The target is 16S rRNA aminocarboxypropyltransferase from unclassified Thermoplasmatales.

Target sequence: MLDADDAIQKPRILFAYLGEDDPTKSTMLKLKRFGLAEKTGMKKISQTLSLTPFADVFVTPADSAIILERGISVIDGSWARIEGIRNLRMRFPRKLPLLVPANPVNFGKPGKLSSVEAIAAALYICGFRSSSTLVLSKFNWGMQFLKVNMEPLEEYSSCSSQEDVTKAESLFF

Starting nanobody, numbered sequentially along the chain: QVQLVESGGGLVQAGGSLRLSCAASGSTSIFGRMGWYRQAPGKQRELVAAIKLFGPAEYADSVKGRFTLSRDNAKNTVYLQMNSLKPEDTAVYYCNVRRRDEYWGQGTQVTVSS

Backbone model:
């Protein structure tokens, strides 16, 4: 009989890269270079838990099973390119509740998360704390994101319904 | 046990200023919302000003432009700067803080004489 599983389950992290911005500033391309994220096409993205601004459903801890089974993804690109895919069907589209970015481009502007911040927040909320910390560790400002958002992330991590997430969000924003 | 310690109330002439402070002790948690309510004799308690961790301060219409709310998260303290005070501002002012649970101060009297 094997001992209890001591291995950390690490969800797959995927992204579709739509381009147009300076690729050296893409947080997902940087994660790919470290072997922490996988570049893929929109067909595969649609079968994962997809972080998208067009979703109507907040990420909750109940999504952990979907993330483990299918992976988590973002669409990485300019707003113009992302608008062009607004009507694509996703099987498990999710949005994040409000959080404060720590990345230098949008520092302090609630809801303007970089792709890595979005992935890390969803991972944190769903209980994949080691994976969340790992992806942020590749960025000088990454740990600041968790520090600034500790209180809302703790509340979002305790939510069991969409209404709970709305209530938790309203505590801080 | 969270305790709220209010200070800064008192008697002041119309046109004067007061600064209320409310320090929360007994908790290391940062509150999501901090603010002040007031209740004049014979009236219902009303919001004066509130501020959330990541939002601007909100003010009752009757105090906008005269009152300024701020918070210091390192000290777990909320401040209300009250300028251009009017007799209508006379009330007991209550500190209010919340996250999952809500806590109220004991109240501090502000009296504005004409």
């Amino acid at each position: 009989m094997l001992d209890a599983d001591d291995a950390i389950q690490k969800p797959r992290i995927l992204f579709a890269y739509l381009g147009e911005d300076d690729p050296t500033k893409s947080t997902m391309l940087k994660l790919k270079r470290f072997g922490l994220a996988e570049k893929t096409g929109m067909k595969k993205i649609s079968q994962t838990l997809s972080l998208t601004p067009f979703a109507d459903v907040f990420v909750t801890p109940a999504d952990s099973a979907i993330i483990l089974e299918r992976g988590i993804s973002v669409i990485d690109g300019s707003w113009a390119r992302i608008e062009g895919i607004r009507n694509l069907r996703m099987r498990f589209p999710r949005k994040l509740p409000l959080l404060v970015p720590a990345n230098p481009v949008n520092f302090g502007k609630p809801g303007k998360l970089s792709s890595v911040e979005a992935i890390a927040a969803a991972l944190y909320i769903c209980g994949f704390r080691s994976s969340s910390t790992l992806v942020l560790s590749k960025f000088n400002w990454g740990m600041q994101f968790l520090k600034v958002n500790m209180e809302p992330l703790e509340e979002y991590s305790s939510c069991s319904s969409q209404e709970d997430v709305t209530k938790a969000e309203s505590l801080f924003f | 046990q969270v305790q709220l310690v209010e200070s800064g109330g008192g008697l002041v002439q119309a046109g004067g200023s007061l600064r209320l402070s409310c320090a929360a002790s007994g908790s290391t948690s940062i509150f999501g919302r901090m603010g002040w309510y007031r209740q004049a004799p014979g009236k219902q308690r009303e919001l004066v000003a509130a501020i959330k961790l990541f939002g601007p301060a909100e003010y009752a219409d009757s105090v906008k432009g005269r009152f300024t709310l701020s918070r210091d998260n390192a000290k777990n303290t909320v401040y209300l700067q009250m300028n251009s005070l009017k007799p209508e501002d006379t009330a007991v002012y209550y500190c209010n803080v919340r996250r999952r649970d809500e806590y109220w101060g004991q109240g501090t009297q502000v009296t504005v004489s004409s």

All structures and outcomes are computed rather than measured, with each effect judged by comparing predicted interfaces.

## Candidate 1: binder position 55

With proline in place of Gly55 in CDR2, the nanobody is far less likely to bind, by the model. The glycine only grazes the target's Phe172, and the proline variant has no reliably predicted pose, so its contacts cannot be compared. Proline restricts the backbone and lacks an amide hydrogen, and this loop may need the freedom that glycine allows. The starting design remains the running best.

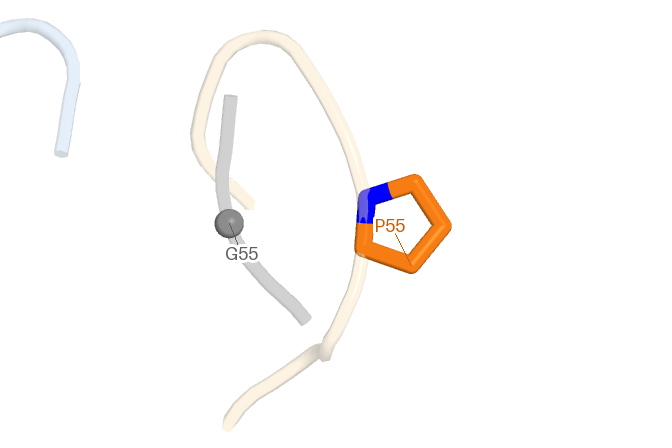
Proline (new side chains are orange) in place of Gly55 (old residues are gray), laid onto the earlier design's pose, with no target residue (blue in close-ups) near enough to be drawn. In every panel, a dashed line is a polar contact in that particular model; the discussion ignores those that don't recur across predictions.

## Candidate 2: binder position 100

Leucine in place of Arg100 in CDR3 makes binding much less likely in the model. The arginine lies against the target's Glu155, forms a salt bridge with it and hydrogen-bonds to Ser158. Leucine keeps only the packing. The neighboring binder residue, Arg99, also loses its packing against Glu151 and Glu155 and its hydrogen bond to the Glu151 backbone. A nonpolar side chain seems poorly suited to this acidic helix face, and Arg100 is kept.

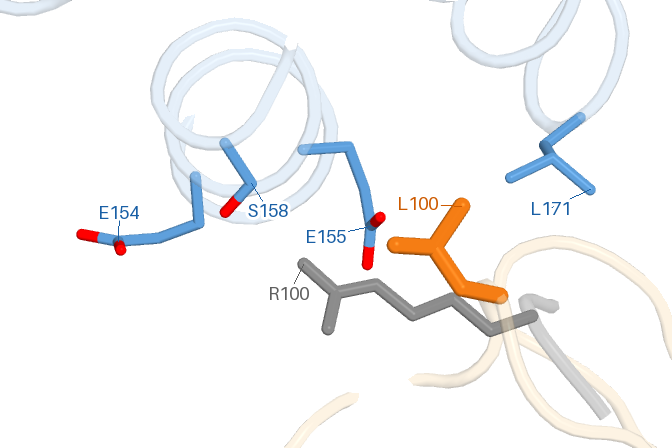
Leucine in place of Arg100, with the target's Glu154, Glu155, Ser158 and Leu171.

## Candidate 3: binder position 99

The model rates a candidate with asparagine in place of Arg99 as far less likely to bind. This CDR3 arginine packs against the target's Glu151, Glu155 and Phe172, forms salt bridges with Glu154 and Glu155, and hydrogen-bonds to the Glu151 backbone. Asparagine merely brushes Leu171 and Phe172, and is probably too short to reach the glutamates. The running best is unchanged.

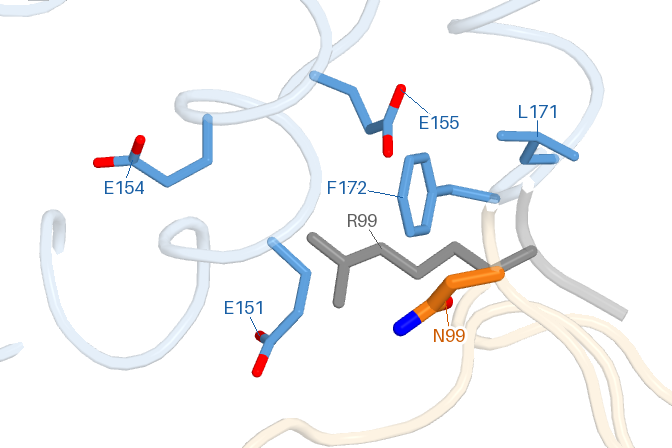
Asparagine in place of Arg99, with the target's Glu151, Glu154, Glu155, Leu171 and Phe172.

## Candidate 4: binder position 30

Arginine in place of Ile30 in CDR1 gives a design that is more likely to bind, by the model. Isoleucine simply rests against the target's Glu151. Arginine keeps that packing and adds a salt bridge to Glu151 and a hydrogen bond to the Val148 backbone, while its own backbone hydrogen-bonds to Glu151. A long, positive side chain can serve an acid and a backbone carbonyl at once, which plausibly outweighs the loss of the hydrogen bond from the binder's Arg99 to the Glu151 backbone. This candidate becomes the running best.

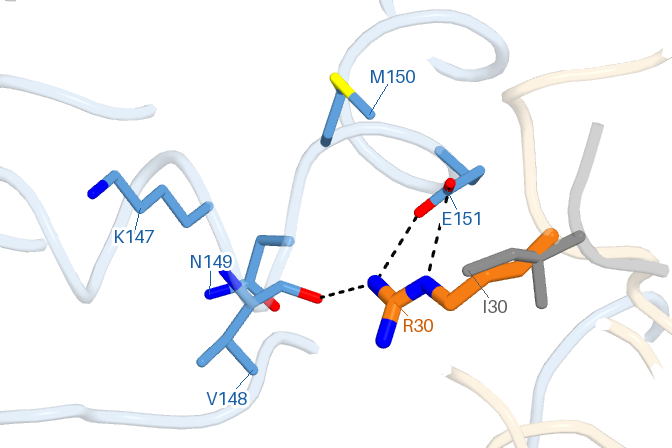
Arginine in place of Ile30, with the target's Lys147, Val148, Asn149, Met150 and Glu151.

## Candidate 5: binder positions 32 and 101

This candidate has alanine in place of Gly32 in CDR1 and glycine in place of Asp101 in CDR3, and the model finds it more likely to bind than the running best. Gly32 hardly reaches the target's Leu171 and Phe172, whereas the alanine methyl group packs against both. Position 101 makes no lasting contact with the target as either residue. The alanine may fill a small hydrophobic gap, and removing the aspartate may ease repulsion from the acidic helix or alter the loop's shape. Neither mutation is tested alone, so the gain belongs to the pair, and both are carried forward.

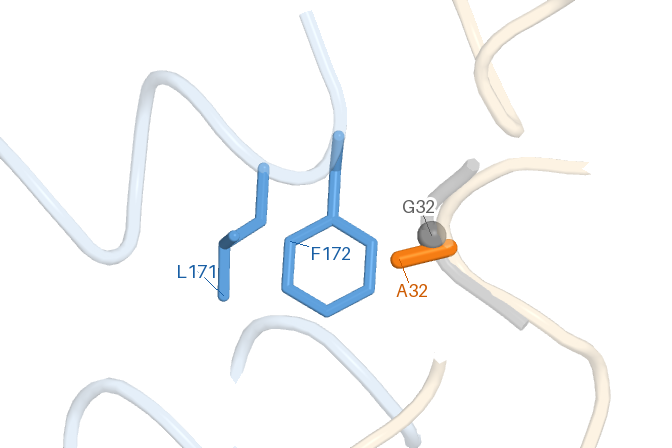
Alanine in place of Gly32, with the target's Leu171 and Phe172.

## Candidate 6: binder position 29

Isoleucine in place of Ser29 in CDR1 leaves the nanobody less likely to bind, according to the model. Both residues pack against the target's Glu151, so the contacts do not explain the difference. A small polar group may simply be a better neighbor for a carboxylate than a branched hydrocarbon is. Ser29 stays.

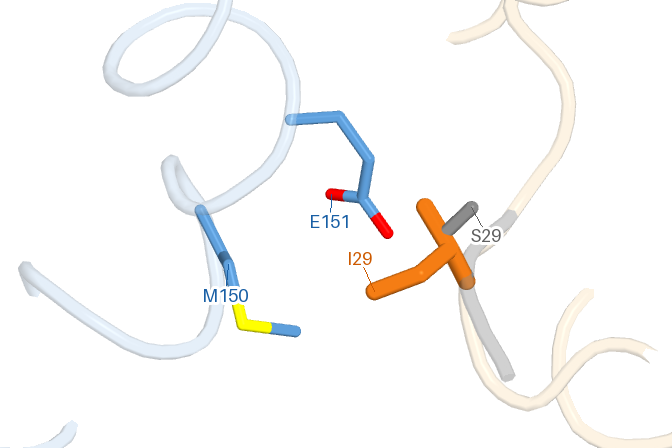
Isoleucine in place of Ser29, with the target's Met150 and Glu151.

## Candidate 7: binder positions 52 and 54

With arginine in place of Lys52 and methionine in place of Phe54, both in CDR2, the modelled likelihood of binding falls. Lys52 packs against the target's Leu171, Phe172 and Phe173 and hydrogen-bonds to the backbone of Ser170 and Phe173. Arginine preserves all of this except the bond to Phe173.

Phe54 sits among the target's Val100, Val148, Pro152, Phe172 and Phe173, and shares a backbone hydrogen bond with Phe172. Methionine keeps that bond and most of the packing but no longer reaches Val148. Either mutation could account for the decline, and neither is adopted.

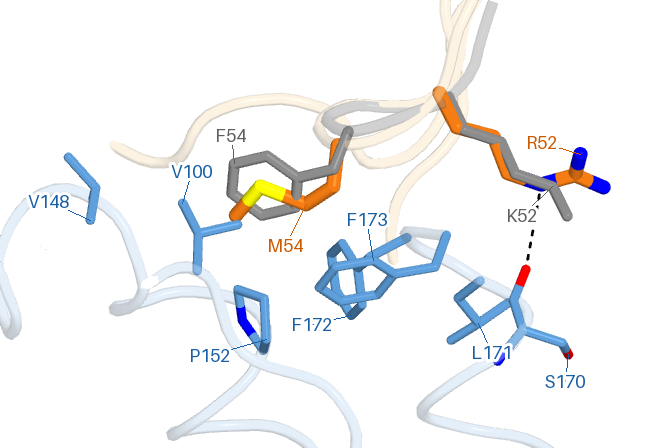
Arginine in place of Lys52 and methionine in place of Phe54, with the target's Val100, Val148, Pro152, Ser170, Leu171, Phe172 and Phe173.

## Candidate 8: binder position 30

A candidate with serine in place of Arg30 is less likely to bind, by the model. In the running best, the arginine hydrogen-bonds to the target backbone at Lys147 as well as Val148. Serine loses these bonds and the salt bridge to Glu151, retaining only the packing and backbone hydrogen bond with Glu151. The binder's Arg99 also loses its salt bridge to Glu155. Serine is polar but appears to lack the reach and charge that suit this site, so Arg30 is retained.

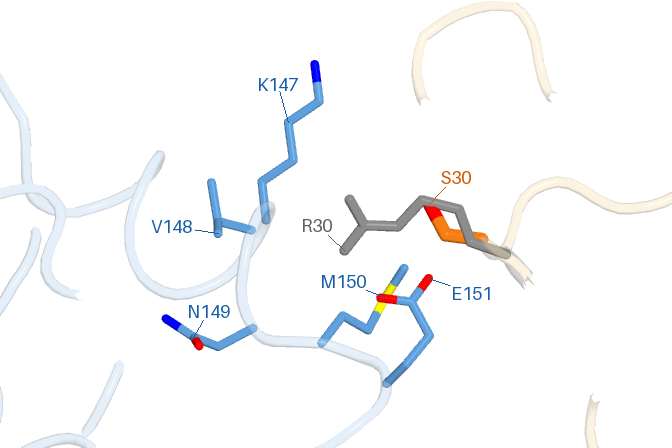
Serine in place of Arg30, with the target's Lys147, Val148, Asn149, Met150 and Glu151.

## Candidate 9: binder position 30

Methionine in place of Arg30 lowers the predicted chance of binding. It packs against the target's Glu151 and keeps the backbone hydrogen bond to it, but cannot form the salt bridge or donate hydrogen bonds to Lys147 and Val148. Because methionine is long and flexible, the result suggests that length is not enough without arginine's charged tip. The running best stands.

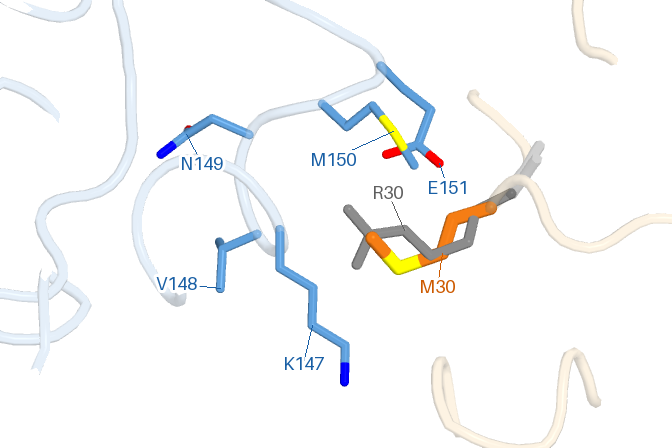
Methionine in place of Arg30, with the target's Lys147, Val148, Asn149, Met150 and Glu151.

## Candidate 10: binder position 52

When the nanobody carries methionine in place of Lys52, the model judges it far less likely to bind. Methionine touches only the target's Phe172, giving up the packing against Leu171 and Phe173 and the hydrogen bonds to the Ser170 and Phe173 backbone. The side chains are similar in length, so the lysine amino group is probably what anchors CDR2 to the target's C-terminal end. Lys52 is kept.

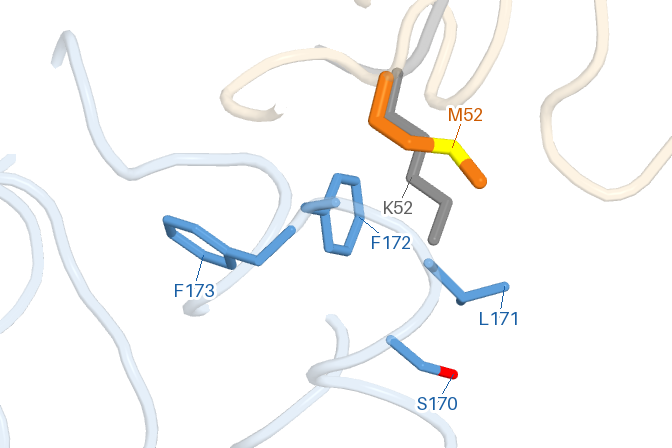
Methionine in place of Lys52, with the target's Ser170, Leu171, Phe172 and Phe173.

## Candidate 11: binder position 54

Tryptophan in place of Phe54 leaves the design about as likely to bind as before, by the model. The larger ring packs against the target's Val100, Val148 and Phe173, and the backbone hydrogen bond to Phe172 survives, but packing against Pro152 and Phe172 is lost. This hydrophobic patch seems to accept either aromatic residue, with no clear return on the extra bulk. The running best keeps Phe54.

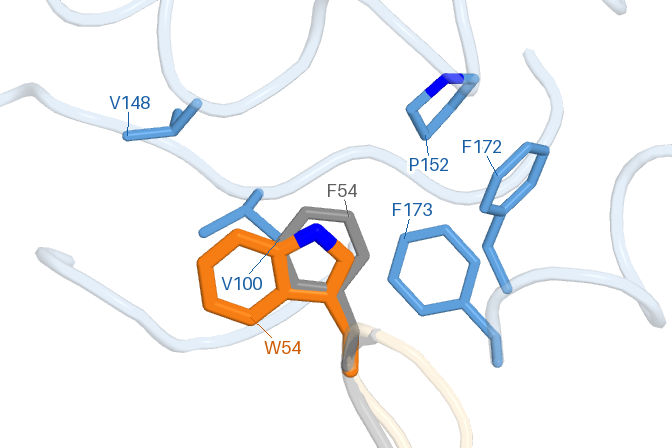
Tryptophan in place of Phe54, with the target's Val100, Val148, Pro152, Phe172 and Phe173.

## Candidate 12: binder positions 52 and 100

Leucine in place of Lys52, together with asparagine in place of Arg100, makes the candidate much less likely to bind in the model. Leucine maintains the packing against the target's Leu171, Phe172 and Phe173 but cannot supply lysine's hydrogen bonds. Asparagine has no stable contact where Arg100 packed and paired with Glu155, and the binder's Arg99 loses its own salt bridge to that glutamate. The effects cannot be separated here, although removing the positive charge at either position alone was very costly in candidates 2 and 10. Both mutations are discarded.

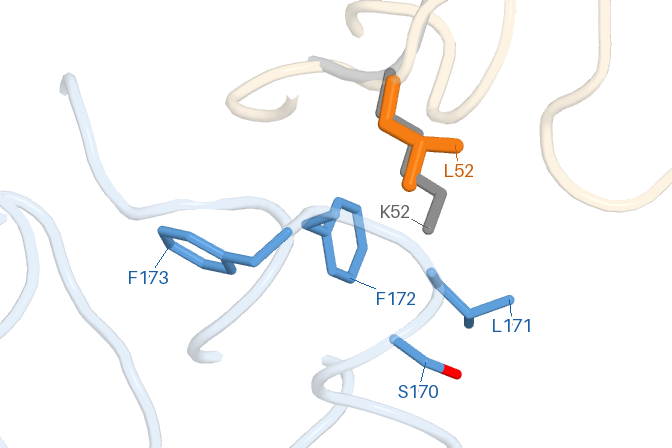
Leucine in place of Lys52, with the target's Ser170, Leu171, Phe172 and Phe173.

## Candidate 13: binder position 53

By the model, valine in place of Leu53 in CDR2 makes binding far less likely. Both side chains pack against the target's Phe172, and the contacts offer no explanation for so large a drop. Valine is shorter and branches nearer the backbone, so it might cover the ring less well or strain the loop. Leu53 remains.

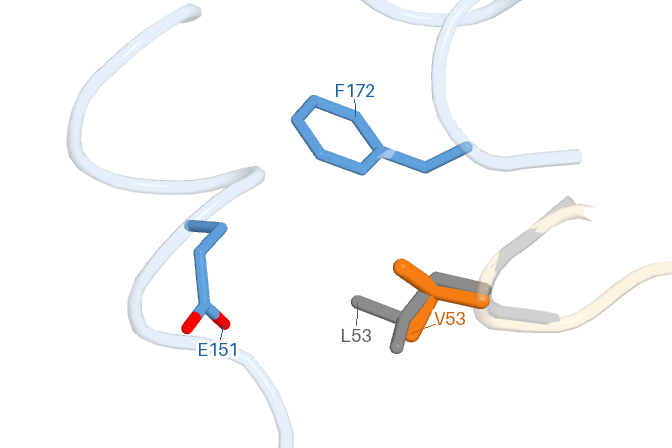
Valine in place of Leu53, with the target's Glu151 and Phe172.

## Candidate 14: binder position 30

With leucine in place of Arg30, the nanobody is predicted to be less likely to bind. Like serine and methionine, leucine retains the packing and backbone hydrogen bond with the target's Glu151 while losing the salt bridge and the bonds to Lys147 and Val148. The binder's Lys52 gains packing against Ser170, which apparently does not compensate. Arg30 stays in the running best.

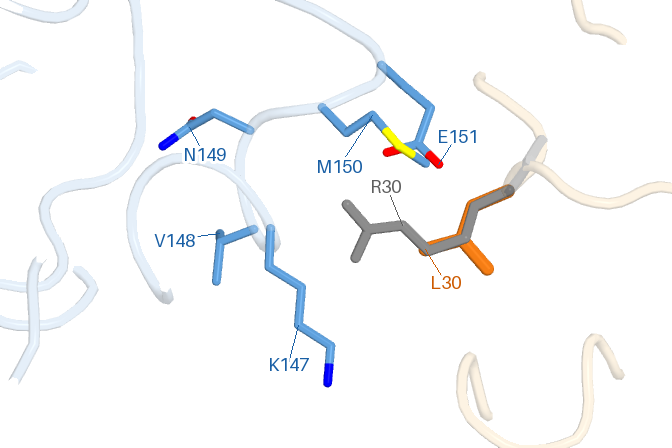
Leucine in place of Arg30, with the target's Lys147, Val148, Asn149, Met150 and Glu151.

## Candidate 15: binder position 99

Tyrosine in place of Arg99 yields a candidate that is more likely to bind, by the model. In the running best, Arg99 makes fewer contacts than it did at the start, only packing against the target's Glu151 and forming a salt bridge with Glu155. Tyrosine packs against Glu151, Glu155 and Phe172 and exchanges the salt bridge for a hydrogen bond to Glu155. Taken with the asparagine result, this suggests that the position needs reach and packing surface with a polar tip, and can do without a charge. The mutation is carried forward.

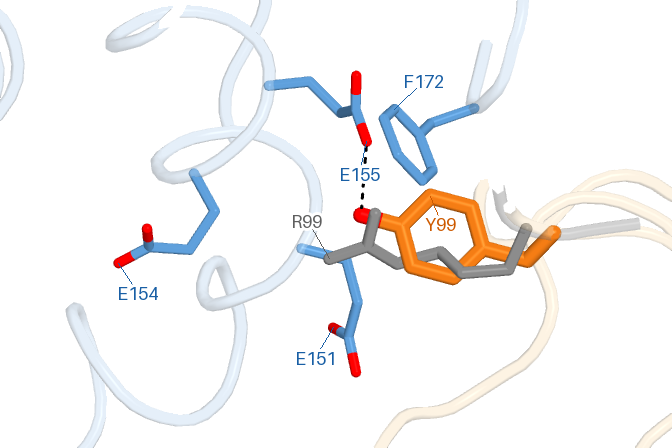
Tyrosine in place of Arg99, with the target's Glu151, Glu154, Glu155 and Phe172.

## The final design and what the target favors

Candidate 15 is the best design overall, with arginine in place of Ile30, alanine in place of Gly32, tyrosine in place of Arg99 and glycine in place of Asp101. The model is confident in its interface and rates it far more likely to bind than the starting nanobody.

Final sequence: QVQLVESGGGLVQAGGSLRLSCAASGSTSRFARMGWYRQAPGKQRELVAAIKLFGPAEYADSVKGRFTLSRDNAKNTVYLQMNSLKPEDTAVYYCNVRYRGEYWGQGTQVTVSS

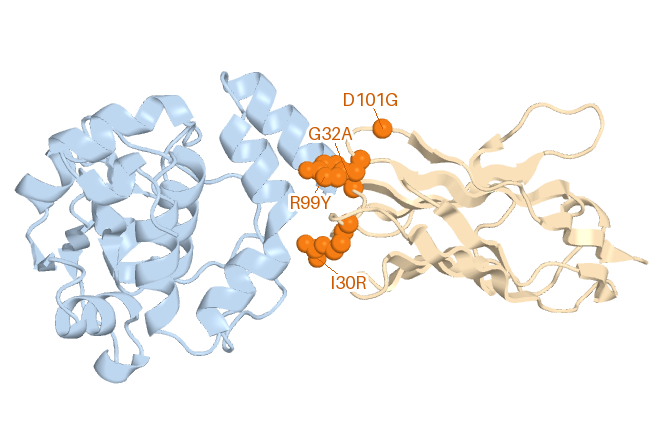
The whole final complex, with the target in pale blue, the binder in pale orange and the side chains that differ from the start as orange spheres.

The predictions favor a binder that engages both the target's acidic helix, at Glu151 and Glu155, and the hydrophobic patch around Phe172. On the acidic side, they favor arginine at binder position 30, which pairs with Glu151 and reaches the Lys147 and Val148 backbone, and arginine at 100, which pairs with Glu155. Tyrosine at 99 links the two regions, and serine is preferred to isoleucine at 29.

At the hydrophobic patch, they favor lysine at binder position 52 to bond with the target backbone at Ser170, leucine at 53, an aromatic residue at 54, and glycine at 55, whose backbone hydrogen-bonds to Phe172 in the final design. Alanine at 32 and glycine at 101 are supported only as a pair. The model argues against uncharged replacements at 30, 52 and 100, a short side chain such as asparagine at 99, valine at 53 and proline at 55.